# A minibinder against a Leptospiraceae ferredoxin

The binder covers a largely acidic surface on the ferredoxin component of a Leptospiraceae benzene 1,2-dioxygenase system. The surface is mostly loops, with a tyrosine, two histidines and a small nonpolar patch set among glutamates and aspartates.

Target sequence: MSFRKLAKLSEIENGKVKVIETRYNRIGITSLDGNIYAFEDVCTHDGEAISEGELCGDVITCPRHEAQFSIKTGKALCMPAVENLPVYPVRIVDDSVEVDLED

Starting binder, 87 residues: MDVENMTIEELREAAKRQAENESLPPLTMMQARRLIKAAMKKAPDNKELQLEIAERLIASALRLLPESERREIGERQIEYARRMIEN

A model of the two together, with the target as the first chain:
Amino acid sequence: MSFRKLAKLSEIENGKVKVIETRYNRIGITSLDGNIYAFEDVCTHDGEAISEGELCGDVITCPRHEAQFSIKTGKALCMPAVENLPVYPVRIVDDSVEVDLED
Amino acid sequence: MDVENMTIEELREAAKRQAENESLPPLTMMQARRLIKAAMKKAPDNKELQLEIAERLIASALRLLPESERREIGERQIEYARRMIEN
């Protein structure tokens, strides 16, 4: 278990993805219906960033090939996505968003 | 492949085999990224080796993509790996 602060809660806008780079990861963080979600900023189809994709509800759509993923569960929802999107546990400590990257 | 128990030298040879032997199933890009992260952890002080491994693993993963996209995506994935390695 390796929670670390990646953002202030005030930096997270509902329905928008904030991108944070760490030593080993590029993490997208967003707010949806009062909950904070963290996922690897990667389309598992081609390895490119997905944070610029359209976020509609809990579904993010990769802008290059329209692969879709749930940001809540990481589940690949349609082709060409086959591999699930890595998602990470989040907790709020005071005004900080902490994410467990398991590194 | 049991990455946690591999030495960095074994990982280097596996990456070389993966890039050069087209009879092997290509990696997905996510598999390649996980192995690159492993190389960074196993040999934190050898950035040249990390990058050598990264380029080979990315080359394997590009084979799953349409040929028309490989150059552009490959260049971006290598630059991303280089940035991670050099920071």

All structures and binding outcomes here are computed predictions, not measurements.

At the start, the binder's second helix lays Met29 and Met30 against the target's loops and reaches target Tyr24 with Lys37, Met40 and Lys41. Its fourth helix runs from target His65 past Glu48 to Arg23. Swaps always refer to the binder, and each variant is built on and compared with the incumbent, the best design so far.

## Target Tyr24 and the Asp46 to Glu48 loop

With P25E/K37R/L65Y, predicted binding weakens sharply. In the incumbent, binder Lys37 rests on target Tyr24 and binder Leu65 on target Asp46, while binder Pro25 makes no lasting contact. The variant cannot be placed reliably on the target. A tyrosine may be too bulky at position 65, but the three swaps cannot be separated.

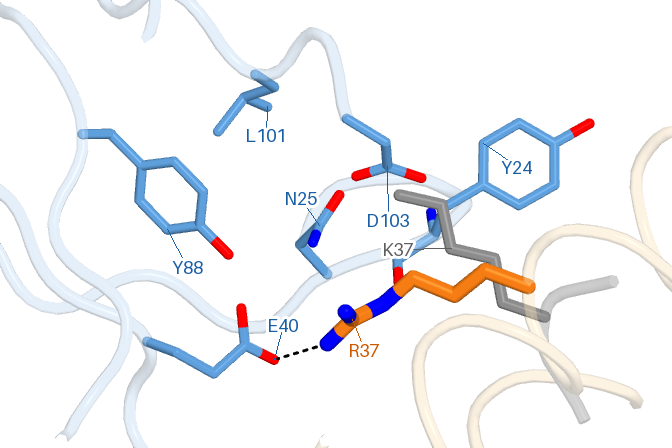
K37R near target Tyr24, Asn25 and Glu40, with the old side chain gray, the new one orange and target residues blue. The close-ups each come from a single predicted structure, whose polar contacts are dashed; the discussion ignores those that don't recur across predictions.

M40F/I73T/Q77R is probably a neutral change for modelled binding, so the incumbent stays. Binder Phe40 keeps the contact with target Tyr24, and binder Arg77 turns a hydrogen bond with target Glu48 into a salt bridge. However, the smaller Thr73 only grazes that glutamate, and binder Met29, Arg33 and Lys37 give up contacts with target Gly47 or Tyr24. Gains and losses may cancel.

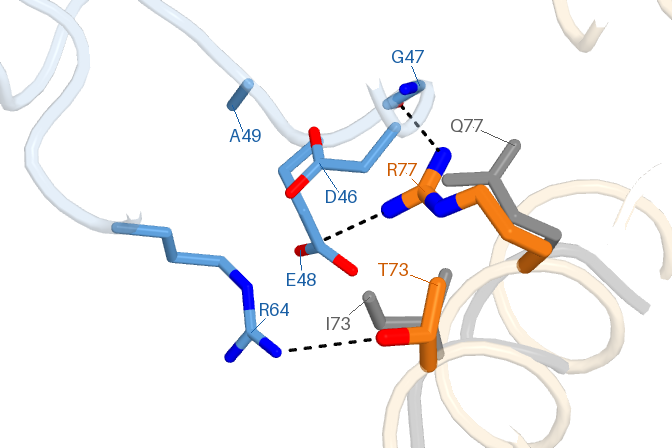
Q77R and I73T beside target Asp46, Gly47 and Glu48.

## Target His65 and the neighbouring loop

Introducing E69R is predicted to lower binding to the target. Binder Glu69 lies against target His65 and hydrogen-bonds to it, whereas the arginine variant has no dependable bound arrangement. Replacing an acceptor with a longer, positively charged donor plausibly spoils that pairing.

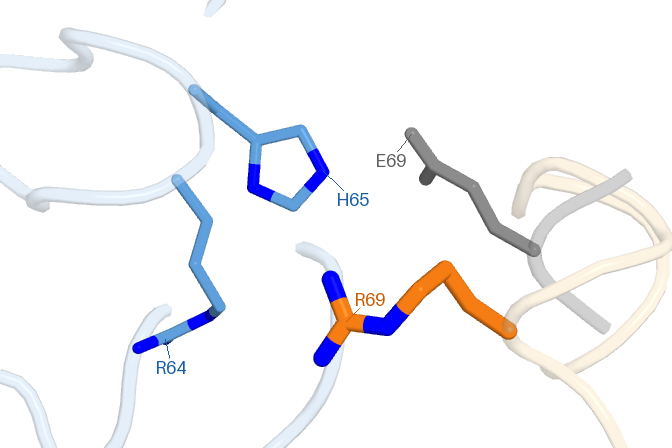
E69R beside target Arg64 and His65.

The short version for K41L/L65K/I73T: much worse binding is expected. Binder Lys41 normally touches target Tyr24 and Asp103, while binder Leu65 and Ile73 cover target Asp46 and Glu48. No convincing complex emerges. I73T has already appeared in a neutral variant, which casts some suspicion on the other two swaps without isolating either.

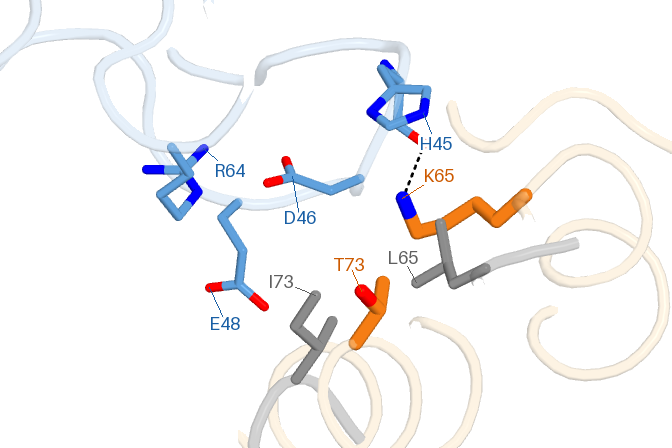
L65K and I73T near target His45, Asp46 and Glu48.

On this prediction, Q77G would make binding weaker. Binder Gln77 hydrogen-bonds to the backbone of target Gly47 and to target Glu48. Glycine has no side chain to do either job and also tends to destabilize helices. Either effect could explain why the variant's placement becomes uncertain.

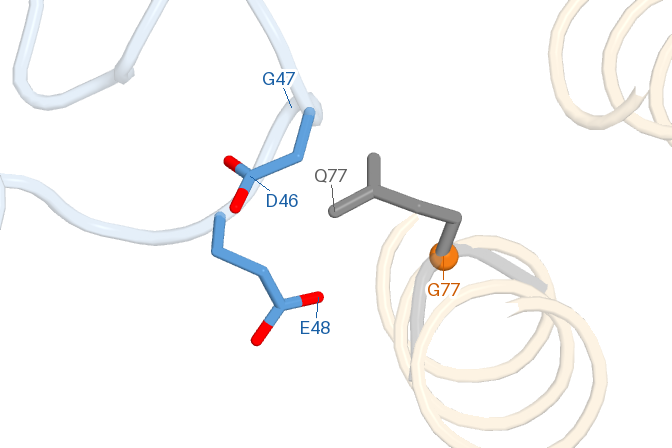
Q77G opposite target Asp46, Gly47 and Glu48.

With E69M, computed binding weakens greatly. Methionine could still lie against target His65, but it is a poor substitute for glutamate's hydrogen bond, and the binder finds no clear seat. Together with E69R, this suggests that a long side chain alone is not enough here.

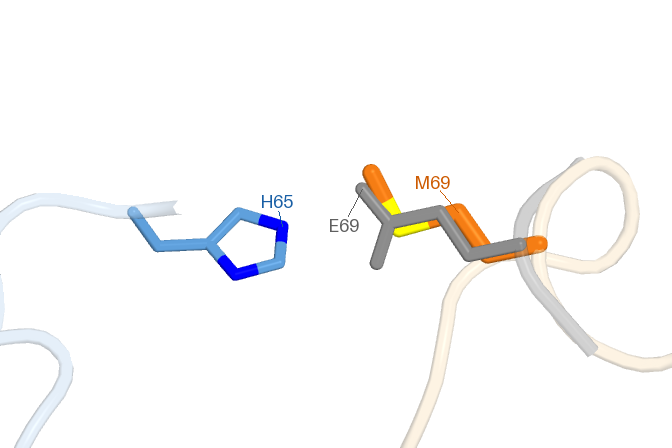
E69M beside target His65, with the variant laid onto the incumbent's pose.

## The Val42 patch and the Tyr24 side of the target

M30K/M40L/N87D is predicted to be a far worse binder. Binder Met30 fills a patch formed by target Val42, Thr44, Glu83 and Pro86, binder Met40 meets target Tyr24, and binder Asn87 just brushes target Arg23. The variant yields no trustworthy complex. Putting a charge into the partly nonpolar patch is a plausible cause, though the other swaps may contribute.

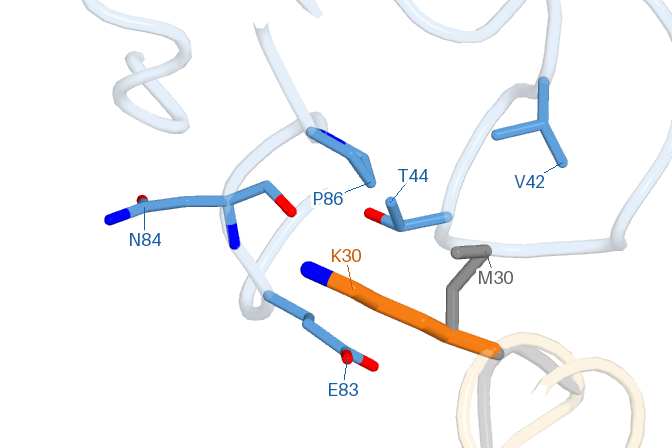
M30K near target Val42, Thr44, Glu83 and Pro86, with the variant laid onto the incumbent's pose.

Introducing A19Y/K37R/K41R is expected to lower binding steeply. Both binder lysines rest on target Tyr24, and binder Ala19 has no steady partner. Although the arginines preserve the charge, the binding mode becomes uncertain. The contacts do not explain this result.

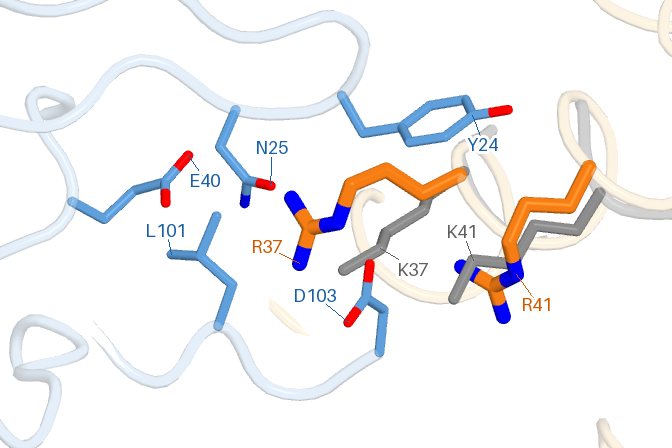
K37R and K41R near target Tyr24, Glu40 and Asp103.

The short version for K37R/M40V/Y80R: better binding is predicted, and this variant becomes the incumbent. Binder Arg37 stays on target Tyr24 and adds a hydrogen bond to its backbone, while the smaller Val40 still reaches that tyrosine. Binder Arg80 lies along target Arg26, as Tyr80 did, and gains a salt bridge to target Glu40 that may offset the neighbouring like charge. No one swap can claim the gain, but K37R, present in two earlier losses, is evidently acceptable in this company.

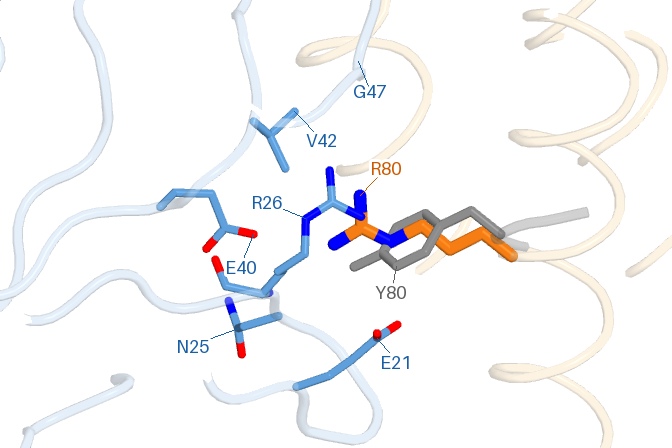
Y80R among target Glu21, Arg26 and Glu40.

## The binder's fourth helix and the approach to target His45

On this prediction, I73L/R76M/R83E would make binding far weaker. Binder Ile73 covers target Asp46 and Glu48, binder Arg76 forms a salt bridge with that Glu48, and binder Arg83 is now only marginally in touch with target Glu21. The variant has no reliable placement. Removing two positive charges and adding a negative one probably suits this acidic surface poorly.

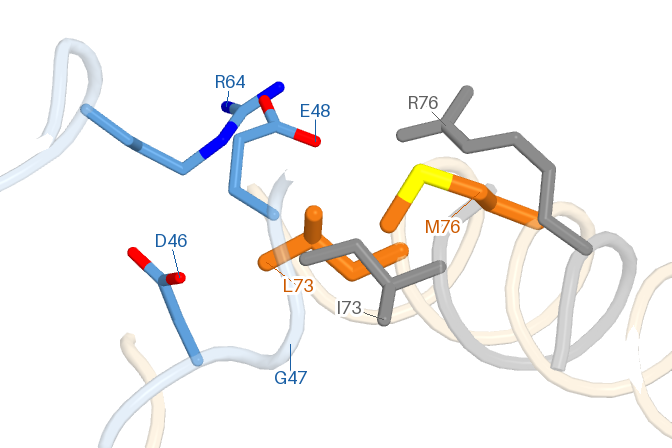
I73L and R76M near target Asp46, Glu48 and Arg64.

With Q31K/E69H/I73N, predicted binding holds steady, and the swaps are not kept. Binder His69 loses the hydrogen bond to target His65, but binder Asn73 trades packing for hydrogen bonds to target Glu48 and the Asp46 backbone. Binder position 31 only skims target Glu83 either way. The new bonds may compensate, so binder Glu69 appears replaceable in some settings.

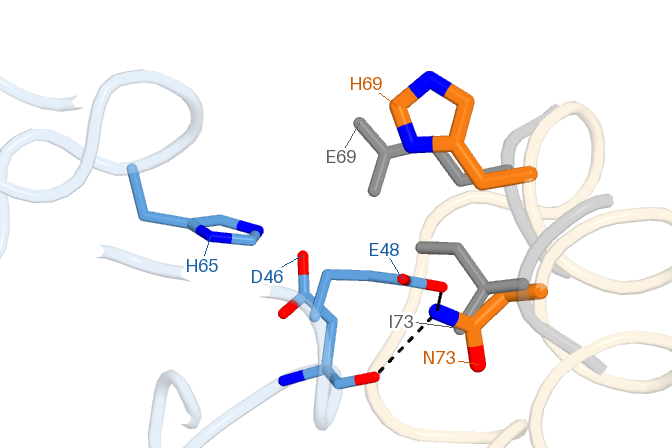
I73N and E69H beside target Asp46, Glu48 and His65.

R12A/L64I/Q77R is modelled as a better binder, and all three swaps carry forward. Binder Ile64 settles against target His45, which the leucine hardly reached. Binder Arg77 keeps the hydrogen bond to the backbone of target Gly47 and forms a salt bridge with target Glu48. Binder Arg80 also shifts from target Arg26 to pair with target Glu21, while binder position 12 stays off the interface. Since Q77R was also part of a neutral variant, it cannot be assumed to account for the gain.

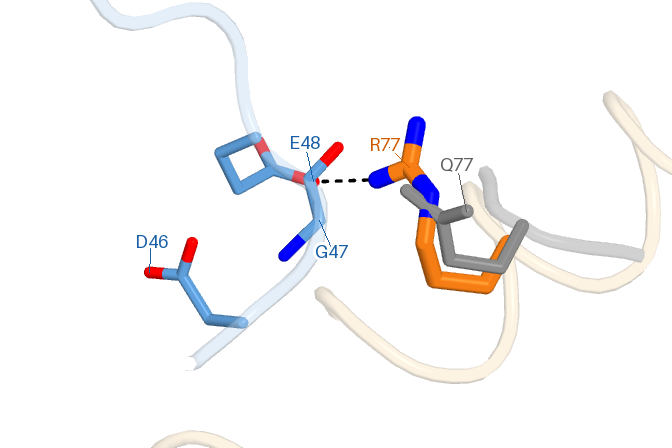
Q77R against target Asp46, Gly47 and Glu48.

Introducing L65V is predicted to lower binding. Binder Val65 still touches target Asp46, and the only new feature is that binder Arg76 sits near the like-charged target Arg64. The shorter, beta-branched valine may fit less snugly than leucine, but the contacts explain little.

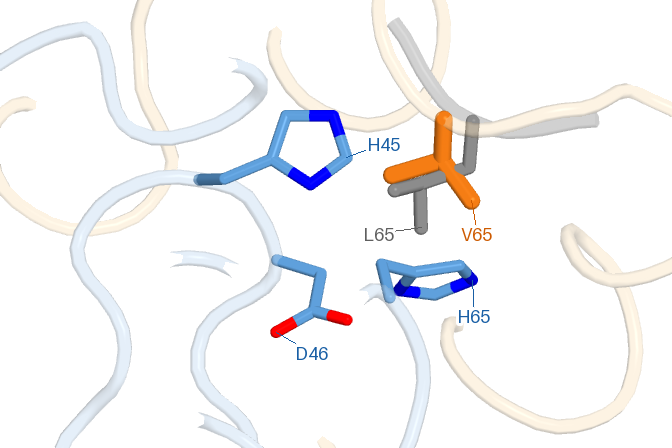
L65V near target His45, Asp46 and His65.

## Around target Glu40 and Glu21

The short version for R33I: better binding is expected, making this the incumbent. Binder Arg33 had a salt bridge to target Glu40 and a hydrogen bond to the backbone of target Tyr24, whereas Ile33 merely grazes target Val42. Binder Arg37 takes over the bridge to Glu40, and binder Arg77 loses its bridge to target Glu48. One reading is that too many arginines were gathered around one glutamate, so removing one relieves crowding while the acid keeps a partner.

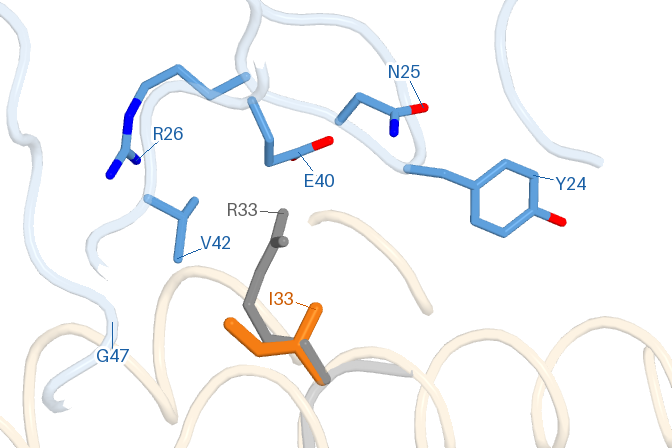
R33I near target Tyr24, Glu40 and Val42.

On this prediction, I33T/R80K/N87D would make binding much weaker. Binder Lys80 keeps the salt bridge to target Glu21 but loses the arginine's hydrogen bonds to the backbone of target Thr22, Arg23 and Asn25. Binder Thr33 has no steady contact, binder Asp87 still leans on target Arg23, and binder Leu65 leaves target His45. The lost backbone bonds are a likely contributor, since lysine's single amine cannot span as many acceptors as arginine's guanidinium.

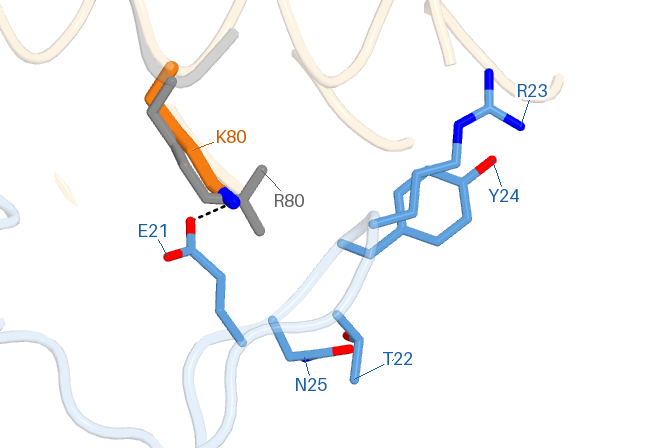
R80K beside target Glu21, Thr22, Arg23 and Asn25.

## The binder's second helix, from target Thr44 to Glu102

With M30E, modelled binding weakens severely. Binder Met30 occupies the patch of target Val42, Thr44, Glu83 and Pro86, and its backbone hydrogen-bonds to that of Thr44. The glutamate variant has no well-defined complex. An acid here would probably be partly buried and repelled by target Glu83.

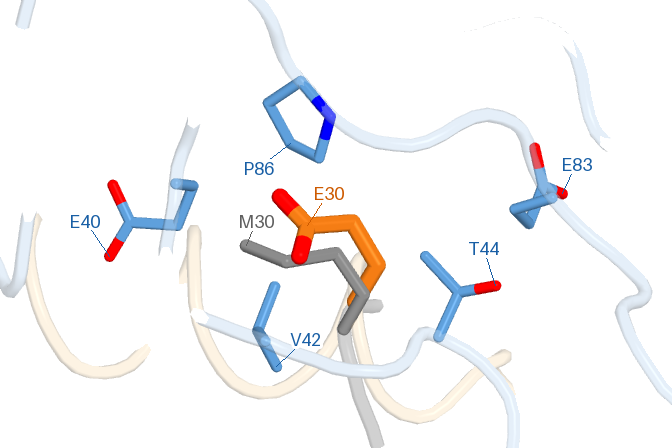
M30E among target Val42, Thr44, Glu83 and Pro86.

M29H/R76Q/N87D is computed to be a far worse binder. In the incumbent, binder Met29 covers target Asp46 and Gly47, binder Arg76 pairs with target Glu48, and binder Asn87 touches target Arg23. The variant cannot be positioned with confidence. A rigid ring at position 29 or the shift toward negative charge could be responsible.

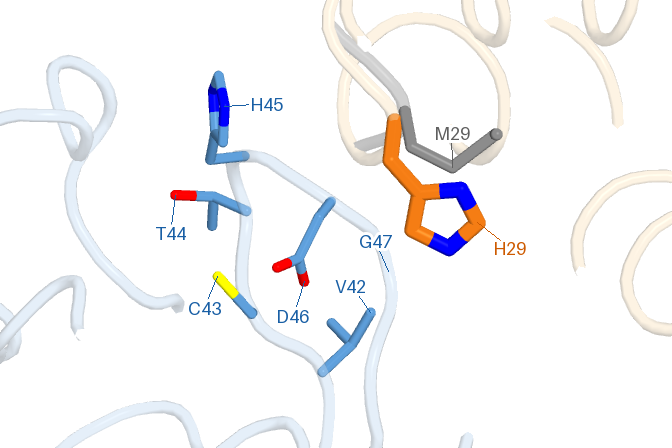
M29H beside target Thr44, Asp46 and Gly47.

Introducing M29T is predicted to raise binding, and the swap is kept. Binder Thr29 leaves the methionine's place on target Asp46 and Gly47 to lie against target Thr44 and hydrogen-bond to its backbone. The backbones of binder Thr29 and Met30 now bond to target Glu83, binder Thr28 rests on that residue, and binder Arg34 pairs with target Glu102. Met30 lets go of target Val42 and Thr44. A small polar side chain seems to let the start of the helix reseat against Glu83.

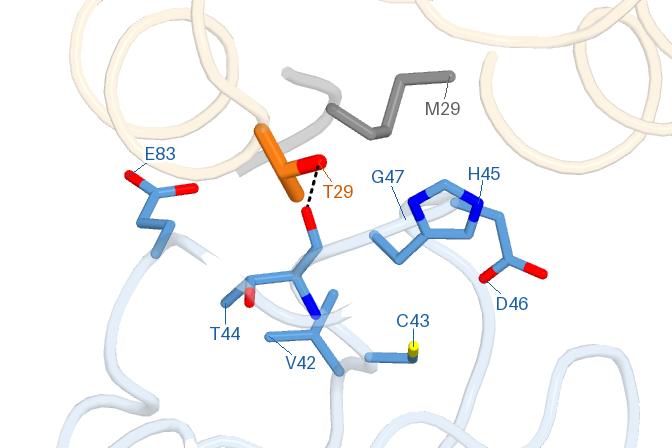
M29T near target Thr44, Asp46, Gly47 and Glu83.

The short version for R37F/R76S/R80A: far worse binding is predicted. Binder Arg37 bridges to target Glu40 and Glu102, binder Arg76 to target Glu48, and binder Arg80 once more to target Glu40. None of the replacements can form a salt bridge, and no credible complex remains. The arginines probably matter as a group, though their individual shares are unknown.

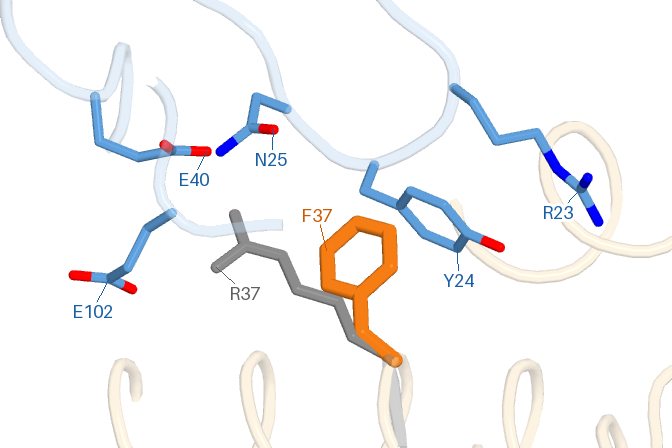
R37F near target Tyr24, Glu40 and Glu102, with the variant laid onto the incumbent's pose.

## The whole interface

The best design carries R12A/M29T/R33I/K37R/M40V/L64I/Q77R/Y80R. Its predicted binding is far better than the starting design's, and its interface is modelled with confidence.

Final binder: MDVENMTIEELAEAAKRQAENESLPPLTTMQAIRLIRAAVKKAPDNKELQLEIAERLIASALRILPESERREIGERRIERARRMIEN

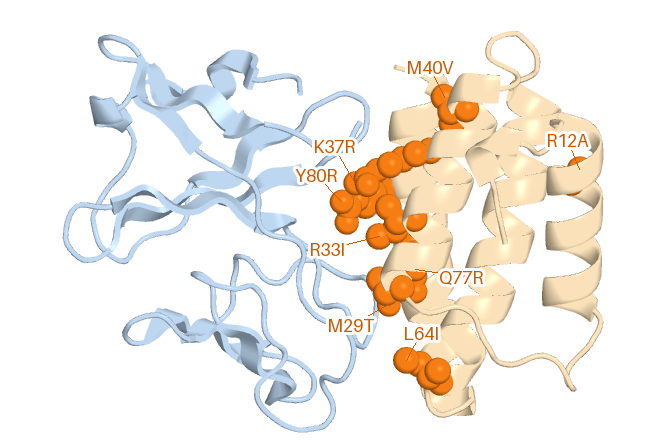
The final complex, with the target pale blue, the binder pale orange and side chains that differ from the start as orange spheres.

The predictions favor arginines placed to meet the target's acids: binder Arg37 at Glu40 and Glu102, Arg76 at Glu48, and Arg80 at Glu40 or Glu21, supported by Arg34 and Arg83. More positive charge is not always favored, since isoleucine outperforms arginine at binder position 33. Position 77 suits a long polar side chain, glutamine or arginine, over target Gly47.

At the start of the binder's second helix, they favor threonine at 29 and an uncharged methionine at 30. Binder Val40 and Met84 supply nonpolar cover for target Tyr24, as Ile64 and Leu65 do for target His45. Binder Glu69 is worth keeping as a hydrogen-bond partner for target His65 unless new contacts compensate.

Single swaps argue against glutamate at binder position 30, valine at 65, arginine or methionine at 69, and glycine at 77. Combined swaps also warn, less conclusively, against lysine at 30, aspartate at 87, and removing the arginines at 37, 76 and 80.